User: What surface does this nanobody cover on its target, the bacterial GntR-family transcriptional regulator YhcF?

Target sequence: MKIEFDEKRPIYLQIMKAIKQEIATANLKKGDKLPSVREMAEILKVNPNTVQRAYQELEREQITYTQRGMGTFITNDVQKLKSLKKEMAIELVTFFVNEIKNLGFKTEEIIEIVKESLEREVK

Starting nanobody: QVKLEESGGGLVQAGRSLRLSCAASEHLSSLIAIGWFRQAPGKERESVAVINNFLDEISYADSVKGRFTISRDNAKKTLYLQMNSLKPEDTAVYYCAALKGWGPSSLSWGQGTQVTVSS

Structure prediction before any mutation:
């Protein structure tokens, strides 16, 4: 199932989500350095202020930290990274549950749909 | 790290065409972005054309719109730049660059290929 992206969503939120997803899948690990704001903006062809905002918001969430003159890094706080993965999963489940209940499915029906969907996935 | 190798540069008369190729070590669809950049003598590097898989966009520098076309062959892992109606102002070293991820060694640059457009 493909999640449709709203083209009106601010680009900086999309960048933040992409980085968080890389952390959740362990493709981006504690202590890893993010590309510089300038490099990222150049290759993505986006405003540098947009990348800067994404990095600033990640730092406010304590997912990253900045060392002046050295760049922006993924936190070394392993517990924060574990909680991020759980928080992202809860957000997805909450969105899913709200949407499917609006279609009138009862709890047992929702559970069965999820079970069948998981069984059909090729891993 | 993605390995990138450009080819197809050379000396060409104004008004003519040239096609650049960039061979990548990975499937282009797995990259966040891949594109062409150029640097003329004494000038800063600028974006020419980029396929941005993250934003699902293809963008061009204003100076090349309508003349240059970026394209890809996923089976051959190759990126192309078709450069038509070349002008002396297009003279530069052309680089292929790719962004594979968000971490260390995620941004890769080729070594560049010289394009020289004579009047």
């Amino acid at each position: 199932m493909k999640i449709e992206f709203d083209e009106k969503r601010p680009i900086y939120l999309q960048i933040m989500k992409a980085i968080k997803q890389e952390i959740a899948t362990a493709n981006l690990k504690k202590g890893d350095k993010l590309p510089s704001v300038r490099e990222m903006a150049e290759i993505l062809k986006v405003n540098p202020n947009t990348v800067q905002r994404a990095y600033q918001e990640l730092e406010r969430e304590q997912i990253t930290y900045t060392q002046r003159g050295m760049g922006t890094f993924i936190t070394n706080d392993v517990q924060k990274l574990k909680s991020l993965k759980k928080e992202m999963a809860i957000e997805l489940v909450t969105f899913f549950v709200n949407e499917i209940k609006n279609l009138g499915f009862k709890t047992e029906e929702i559970i069965e749909i999820v079970k069948e969907s998981l069984e059909r996935e090729v891993k | 790290q993605v390995k990138l190798e450009e080819s197809g540069g050379g000396l060409v008369q104004a008004g003519r065409s040239l096609r650049l190729s960039c061979a990548a070590s990975e499937h282009l669809s797995s990259l966040i972005a891949i594109g062409w950049f150029r640097q003329a003598p004494g000038k800063e590097r600028e974006s020419v054309a980029v396929i941005n898989n993250f934003l699902d966009e293809i963008s061009y520098a204003d100076s090349v719109k309508g003349r240059f076309t970026i394209s890809r062959d996923n089976a051959k892992k190759t990126l192309y730049l078709q450069m038509n109606s070349l002008k002396p102002e297009d003279t530069a070293v052309y680089y292929c660059a790719a962004l594979k991820g968000w971490g260390p060694s995620s941004l890769s640059w080729g070594q560049g290929t010289q394009v020289t457009v004579s009047s």

Expert: It covers helical stretches and neighboring loops, where hydrophobic side chains lie among glutamates and lysines. Nothing here is measured in a lab: structures and outcomes alike are computed predictions. Each round mutates the incumbent, meaning the best binder so far, and is compared with it. Numbering runs sequentially along each chain and follows no antibody scheme.

User: Does phenylalanine in place of the binder's Leu99 improve complementarity with the target?

Expert: No, predicted binding worsens sharply. Leu99, in the CDR3 loop, rests against the target's Met40, Ile43 and Leu44. With phenylalanine, no reliable binding arrangement emerges. Both side chains are hydrophobic, so the ring's size or shape is the likely difficulty. Leucine stays.

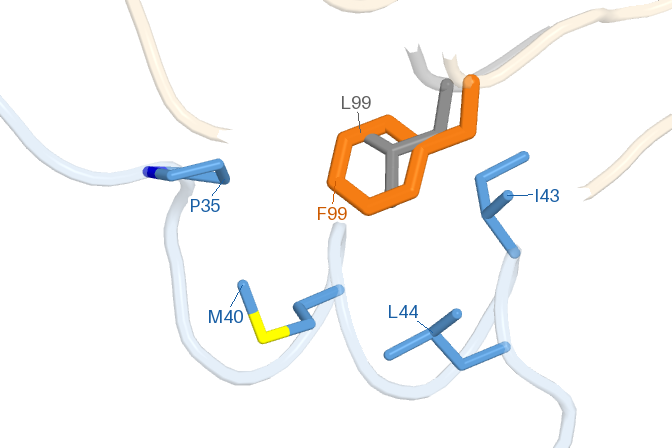
Phenylalanine in place of Leu99, with the old side chain gray, the new one orange, and target residues Pro35, Met40, Ile43 and Leu44 blue. Throughout, dashed lines are the polar contacts of just the one model drawn; the text follows the consensus of the predictions, so the two can differ.

User: Is the variant with tyrosine in place of Trp102 going to bind worse?

Expert: Yes, it is predicted to bind worse. This CDR3 tryptophan spans the target's Ile15, Ala18, Ile19, Glu22, Met40 and Leu44. Tyrosine loses Ile15 and Leu44 while keeping the rest, which suggests that its smaller ring cannot cover the whole hydrophobic patch. Tryptophan is kept.

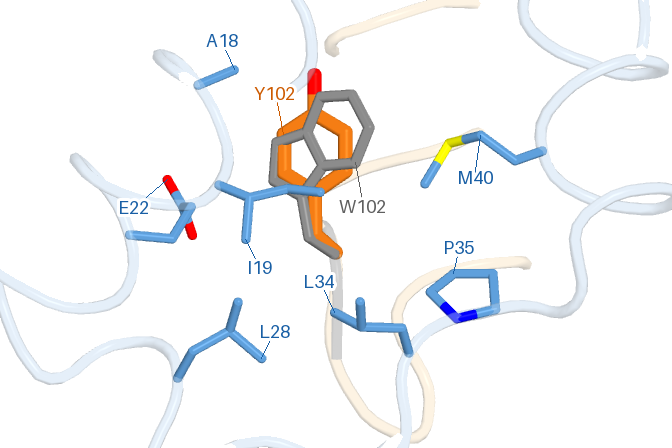
Tyrosine in place of Trp102, near target residues Ala18, Ile19, Glu22 and Met40.

User: If the incumbent acquires arginine in place of Asn52, histidine in place of Leu99 and methionine in place of Gly103, which way does binding move?

Expert: Far downward, the prediction says. In the incumbent, Asn52 of CDR2 hydrogen-bonds to the backbone of target Leu44, Leu99 sits on its hydrophobic patch, and Gly103 of CDR3 grazes target Leu28, Lys33 and Pro35. The variant cannot be placed with confidence, and no single mutation can be blamed. All are dropped.

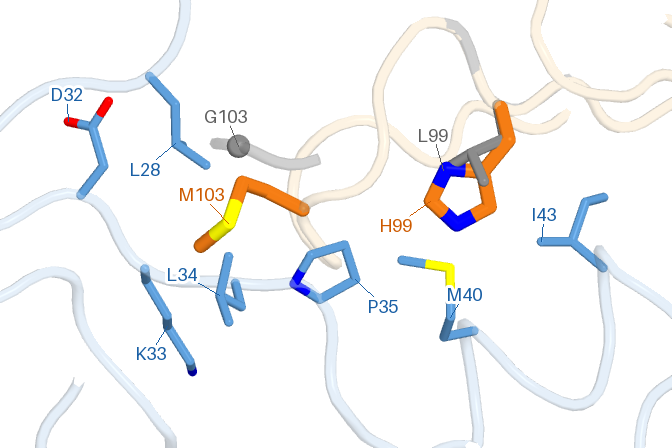
Methionine in place of Gly103 and histidine in place of Leu99, overlaid on the incumbent's pose near target Leu28, Lys33, Pro35, Met40 and Ile43.

User: Would asparagine in place of Leu99 be a step backward?

Expert: Yes, modelled binding worsens greatly, and no dependable complex appears. Asparagine is close to leucine in size, but its polar amide probably suits the target's Met40, Ile43 and Leu44 poorly. Taken with the phenylalanine result, this suggests that both shape and hydrophobicity matter. Leu99 remains.

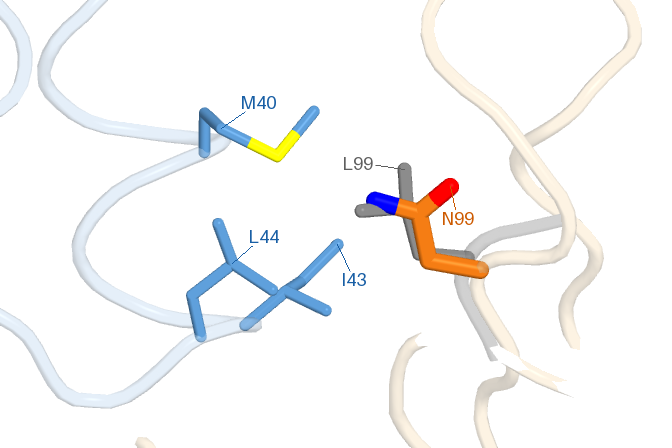
Asparagine in place of Leu99, beside target Met40, Ile43 and Leu44.

User: Does proline in place of Gly103 improve the fit?

Expert: No, computed binding falls steeply. Glycine only brushes the target loop around Lys33, yet the proline variant has no convincing position on the target. Glycine may allow a backbone shape or a close approach that proline's ring prevents. The incumbent stands.

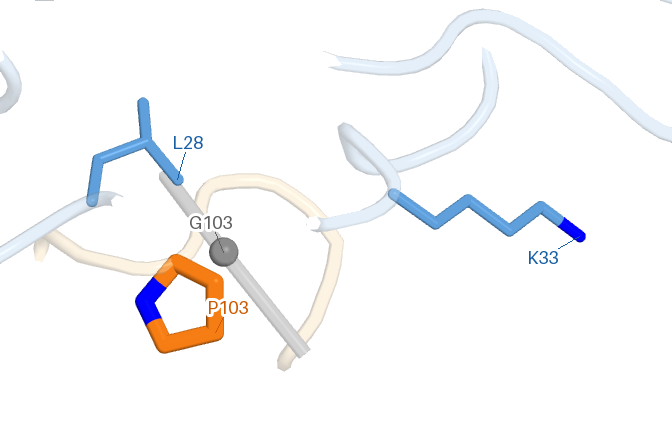
Proline in place of Gly103, overlaid on the incumbent's pose beside target Leu28 and Lys33.

User: Is a variant with leucine in place of Ile32, threonine in place of Ala97 and tyrosine in place of Trp102 going to bind worse?

Expert: Yes, far worse in the prediction. Ile32 of CDR1 and Ala97 of CDR3 lightly touch target Leu44 and Ile43, respectively, and the variant's contacts are too uncertain to describe. Tyrosine alone costs less, so the other mutations probably add harm, separately or together. None is kept.

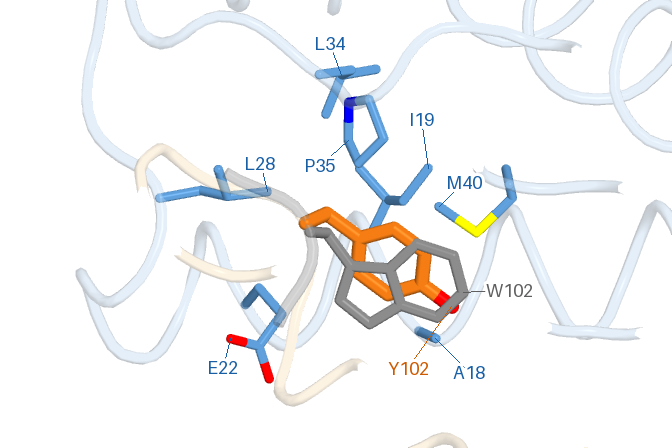
Tyrosine in place of Trp102 in the combined variant, near target Ala18, Ile19, Glu22 and Met40.

User: Suppose the incumbent takes glutamine in place of Phe54. Where does binding go?

Expert: It is expected to drop a long way. Phe54 of CDR2 lies against the target's Gln14, Ile15, Ala18 and Leu44, while glutamine yields no trustworthy pose. A flexible polar side chain seems a poor substitute for a ring on this largely nonpolar surface. Phenylalanine stays.

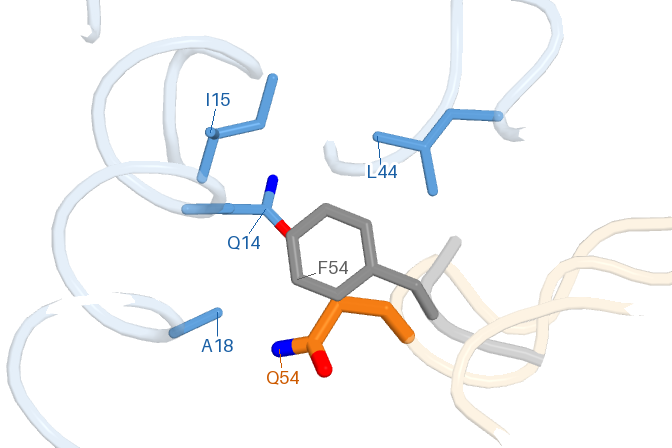
Glutamine in place of Phe54, beside target Gln14, Ile15, Ala18 and Leu44.

User: Would valine in place of Asn52, phenylalanine in place of Ala97 and serine in place of Pro104 be a step backward?

Expert: No, a predicted step forward, and this becomes the incumbent. Val52 trades the hydrogen bond to target Leu44 for packing against it, and Phe97 leans on target Ile43. In CDR3, Pro104 rests on target Asp32, whereas Ser104 packs against target Lys33 and hydrogen-bonds to the backbone of Lys33 and Leu34. The link to Lys33 includes a backbone-to-backbone bond, perhaps helped by the amide hydrogen that proline lacks.

Elsewhere, binder Val50 and Ser59 meet target Lys45, and Trp102 gains a backbone hydrogen bond to target Glu22. Binder Arg45 loses its salt bridge to target Glu42, and Leu99 leaves target Leu44. The gain belongs to the mutations as a set.

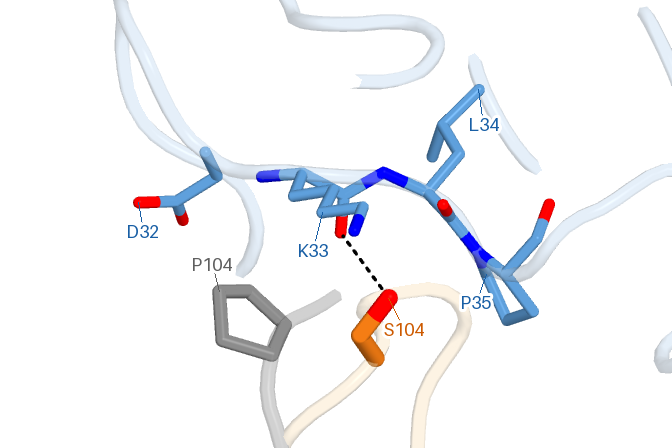
Serine in place of Pro104, beside target Asp32, Lys33, Leu34 and Pro35.

User: Does asparagine in place of Lys100 improve complementarity?

Expert: No, predicted binding worsens. At this CDR3 position, either residue only skims target Glu22, so the contacts do not explain the loss. Lysine is retained.

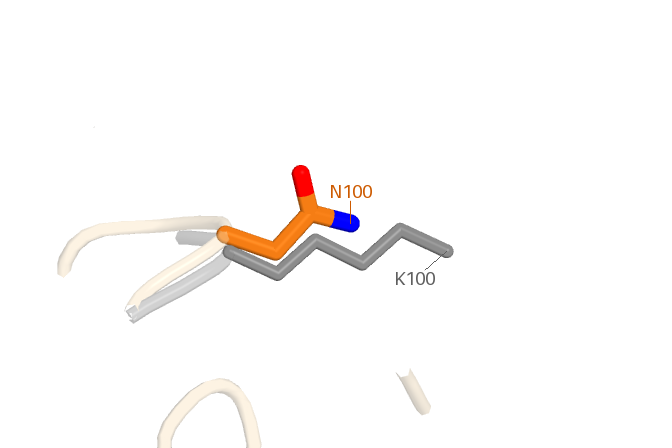
Asparagine in place of Lys100, with no target residue close enough to be drawn.

User: Is the binder going to do worse with phenylalanine in place of Leu107?

Expert: Yes, much worse, as modelled. Leu107 of CDR3 nestles against target Glu39 and Ile43, and the variant finds no reliable placement. The larger, rigid ring may not fit that space. Leucine stays.

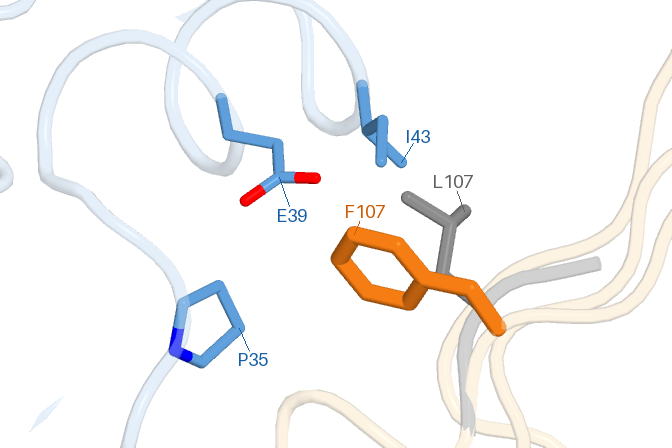
Phenylalanine in place of Leu107, near target Pro35, Glu39 and Ile43.

User: If the incumbent acquires glutamate in place of Ser104, which direction does binding move?

Expert: Upward, by the prediction, so glutamate is carried forward. It keeps the backbone-to-backbone bond and packing with target Lys33, gives up serine's other hydrogen bonds, and adds a salt bridge to Lys33 and contact with target Pro35. These gains apparently outweigh having the target's negatively charged Glu39 nearby.

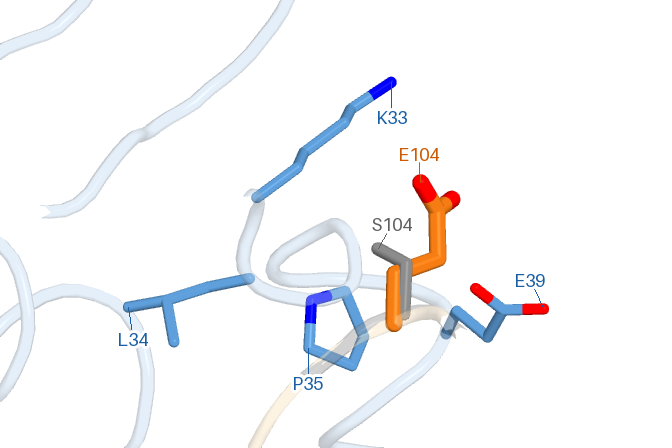
Glutamate in place of Ser104, beside target Lys33, Leu34, Pro35 and Glu39.

User: Would alanine in place of Phe97 set this binder back?

Expert: No, computed binding improves, and the original alanine rejoins the incumbent. It hardly reaches target Ile43, where the ring makes fuller contact. However, the binder's framework Arg45 regains its salt bridge to target Glu42, and its Ser47 packs against target Lys45. The ring may hinder the framework's approach, a reminder that a successful combination can carry an unhelpful mutation.

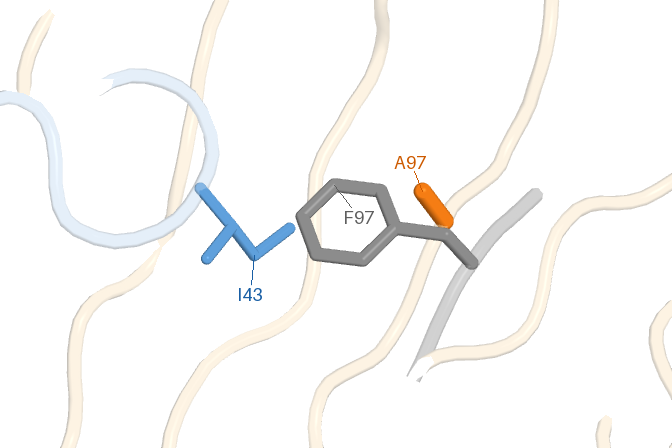
Alanine in place of Phe97, beside target Ile43.

User: Does aspartate in place of Gly103 make for a better interface?

Expert: No, predicted binding is far weaker. Glycine sits just within reach of target Glu22, Leu28, Lys33 and Pro35, while aspartate leaves the complex uncertain. As with proline, there may be too little room for a side chain, or the loop may need glycine's flexibility. Glycine remains.

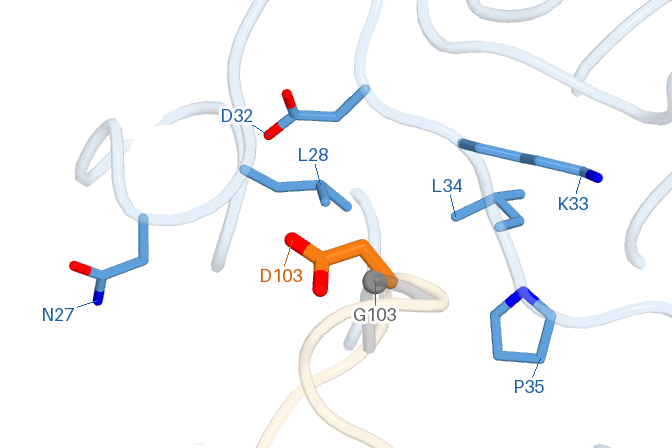
Aspartate in place of Gly103, overlaid on the incumbent's pose near target Leu28, Asp32, Lys33 and Pro35.

User: Is a variant with tryptophan in place of Phe54, glutamate in place of Gly101 and alanine in place of Gly103 going to bind worse?

Expert: Yes, it is expected to be far worse, with no credible docking. Phe54 now covers target Gln14, Ile15 and Ala18, and both CDR3 glycines graze target Glu22. A bulkier ring, charge repulsion or lost loop flexibility could each contribute, but this round cannot separate them. The incumbent holds.

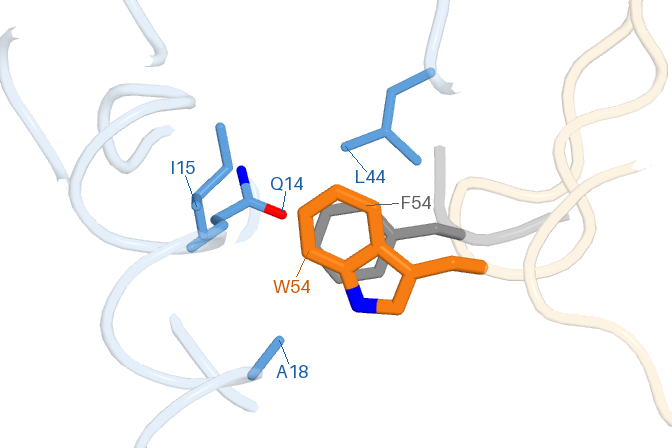
Tryptophan in place of Phe54, beside target Gln14, Ile15, Ala18 and Leu44.

User: Imagine serine in place of Ile32, leucine in place of Phe54 and isoleucine in place of Glu104. Which way does binding move?

Expert: Steeply downward in the model, which cannot place the variant securely. The mutations remove a side chain that skims target Leu44, the ring against target Ile15 and its neighbors, and the charge paired with target Lys33. Their separate effects are unknown, and all are discarded.

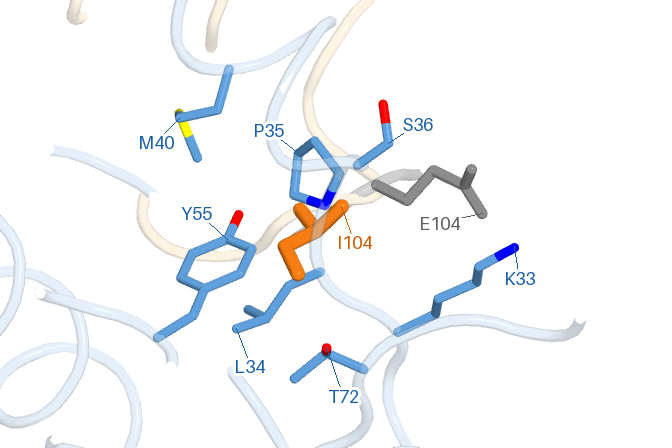
Isoleucine in place of Glu104, overlaid on the incumbent's pose near target Lys33, Leu34, Pro35 and Met40.

User: Would asparagine in place of Glu104 be a step backward?

Expert: Yes, a large one for predicted binding. Asparagine keeps the backbone bond to target Lys33 and the packing against Lys33 and Pro35, but it cannot form the salt bridge. Farther away, binder Ser47 loses a hydrogen bond to the backbone of target Glu42, Leu99 leaves target Met40, and Trp102 leaves target Ile15. Since uncharged serine is tolerated in an earlier incumbent, this wider loosening probably matters alongside the lost charge. Glutamate stays.

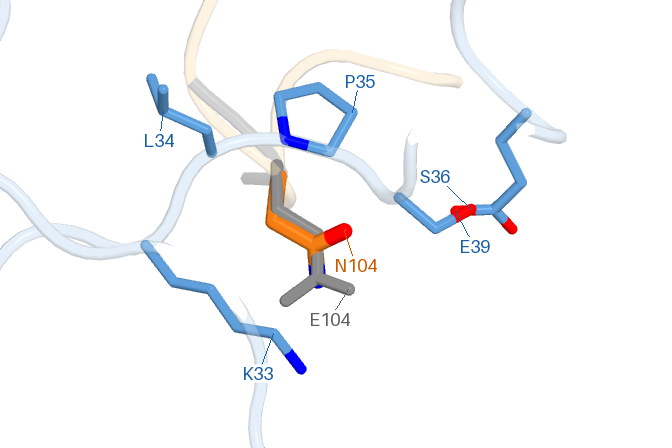
Asparagine in place of Glu104, beside target Lys33, Pro35 and Glu39.

User: Do alanine in place of Val50, tyrosine in place of Leu99 and proline in place of Leu107 improve complementarity?

Expert: No, modelled binding worsens greatly, and no clear pose results. Val50 of CDR2 only brushes target Ile43, but the leucines together cover target Glu39, Met40 and Ile43. Replacing them is a plausible cause, given the earlier single mutations, though nothing is isolated here. The incumbent is unchanged.

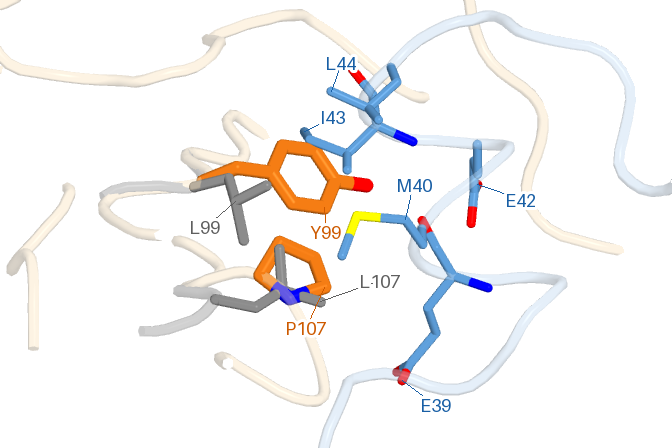
Tyrosine in place of Leu99 and proline in place of Leu107, overlaid on the incumbent's pose near target Glu39, Met40, Ile43 and Leu44.

User: Which design comes out best?

Expert: The best overall is: QVKLEESGGGLVQAGRSLRLSCAASEHLSSLIAIGWFRQAPGKERESVAVIVNFLDEISYADSVKGRFTISRDNAKKTLYLQMNSLKPEDTAVYYCAALKGWGESSLSWGQGTQVTVSS

It differs from the start by valine in place of Asn52 and glutamate in place of Pro104. Its predicted binding is far better, with moderate confidence in the modelled interface.

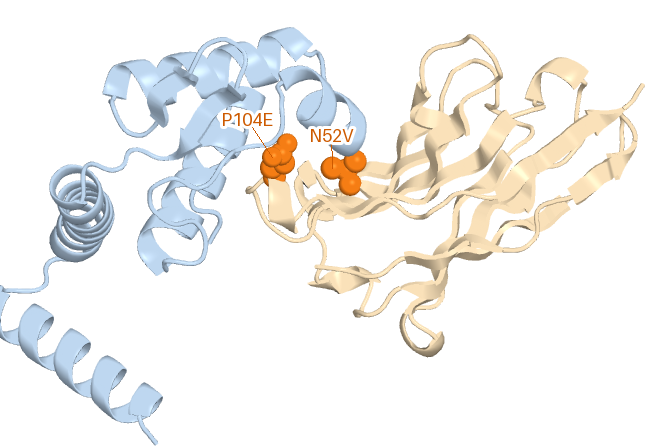
The whole final complex, with the target pale blue, the binder pale orange, and the changed side chains, Val52 and Glu104, as orange spheres.

User: What does this target want from a binder?

Expert: The predictions favor closely fitted hydrophobic side chains on the target's helices. The binder supplies Trp102's broad ring across the patch that includes Ile15, Ile19 and Met40, Phe54 against Ile15 and Ala18, and Leu99 and Leu107 around Ile43. Its Val52 meets target Leu44, though that mutation is never tested alone.

Around this core, they favor charge pairing: binder Glu104 with target Lys33, supported by a backbone hydrogen bond, and binder Arg45 with target Glu42. They also favor a small alanine at binder position 97, glycine at 103 and, for unclear reasons, lysine over asparagine at 100.

In the binder, the predictions argue against aromatic rings at 97, 99 or 107, polar amides at 54 or 99, a smaller ring at 102, asparagine at 104, and replacing Gly103, however slight its contacts look.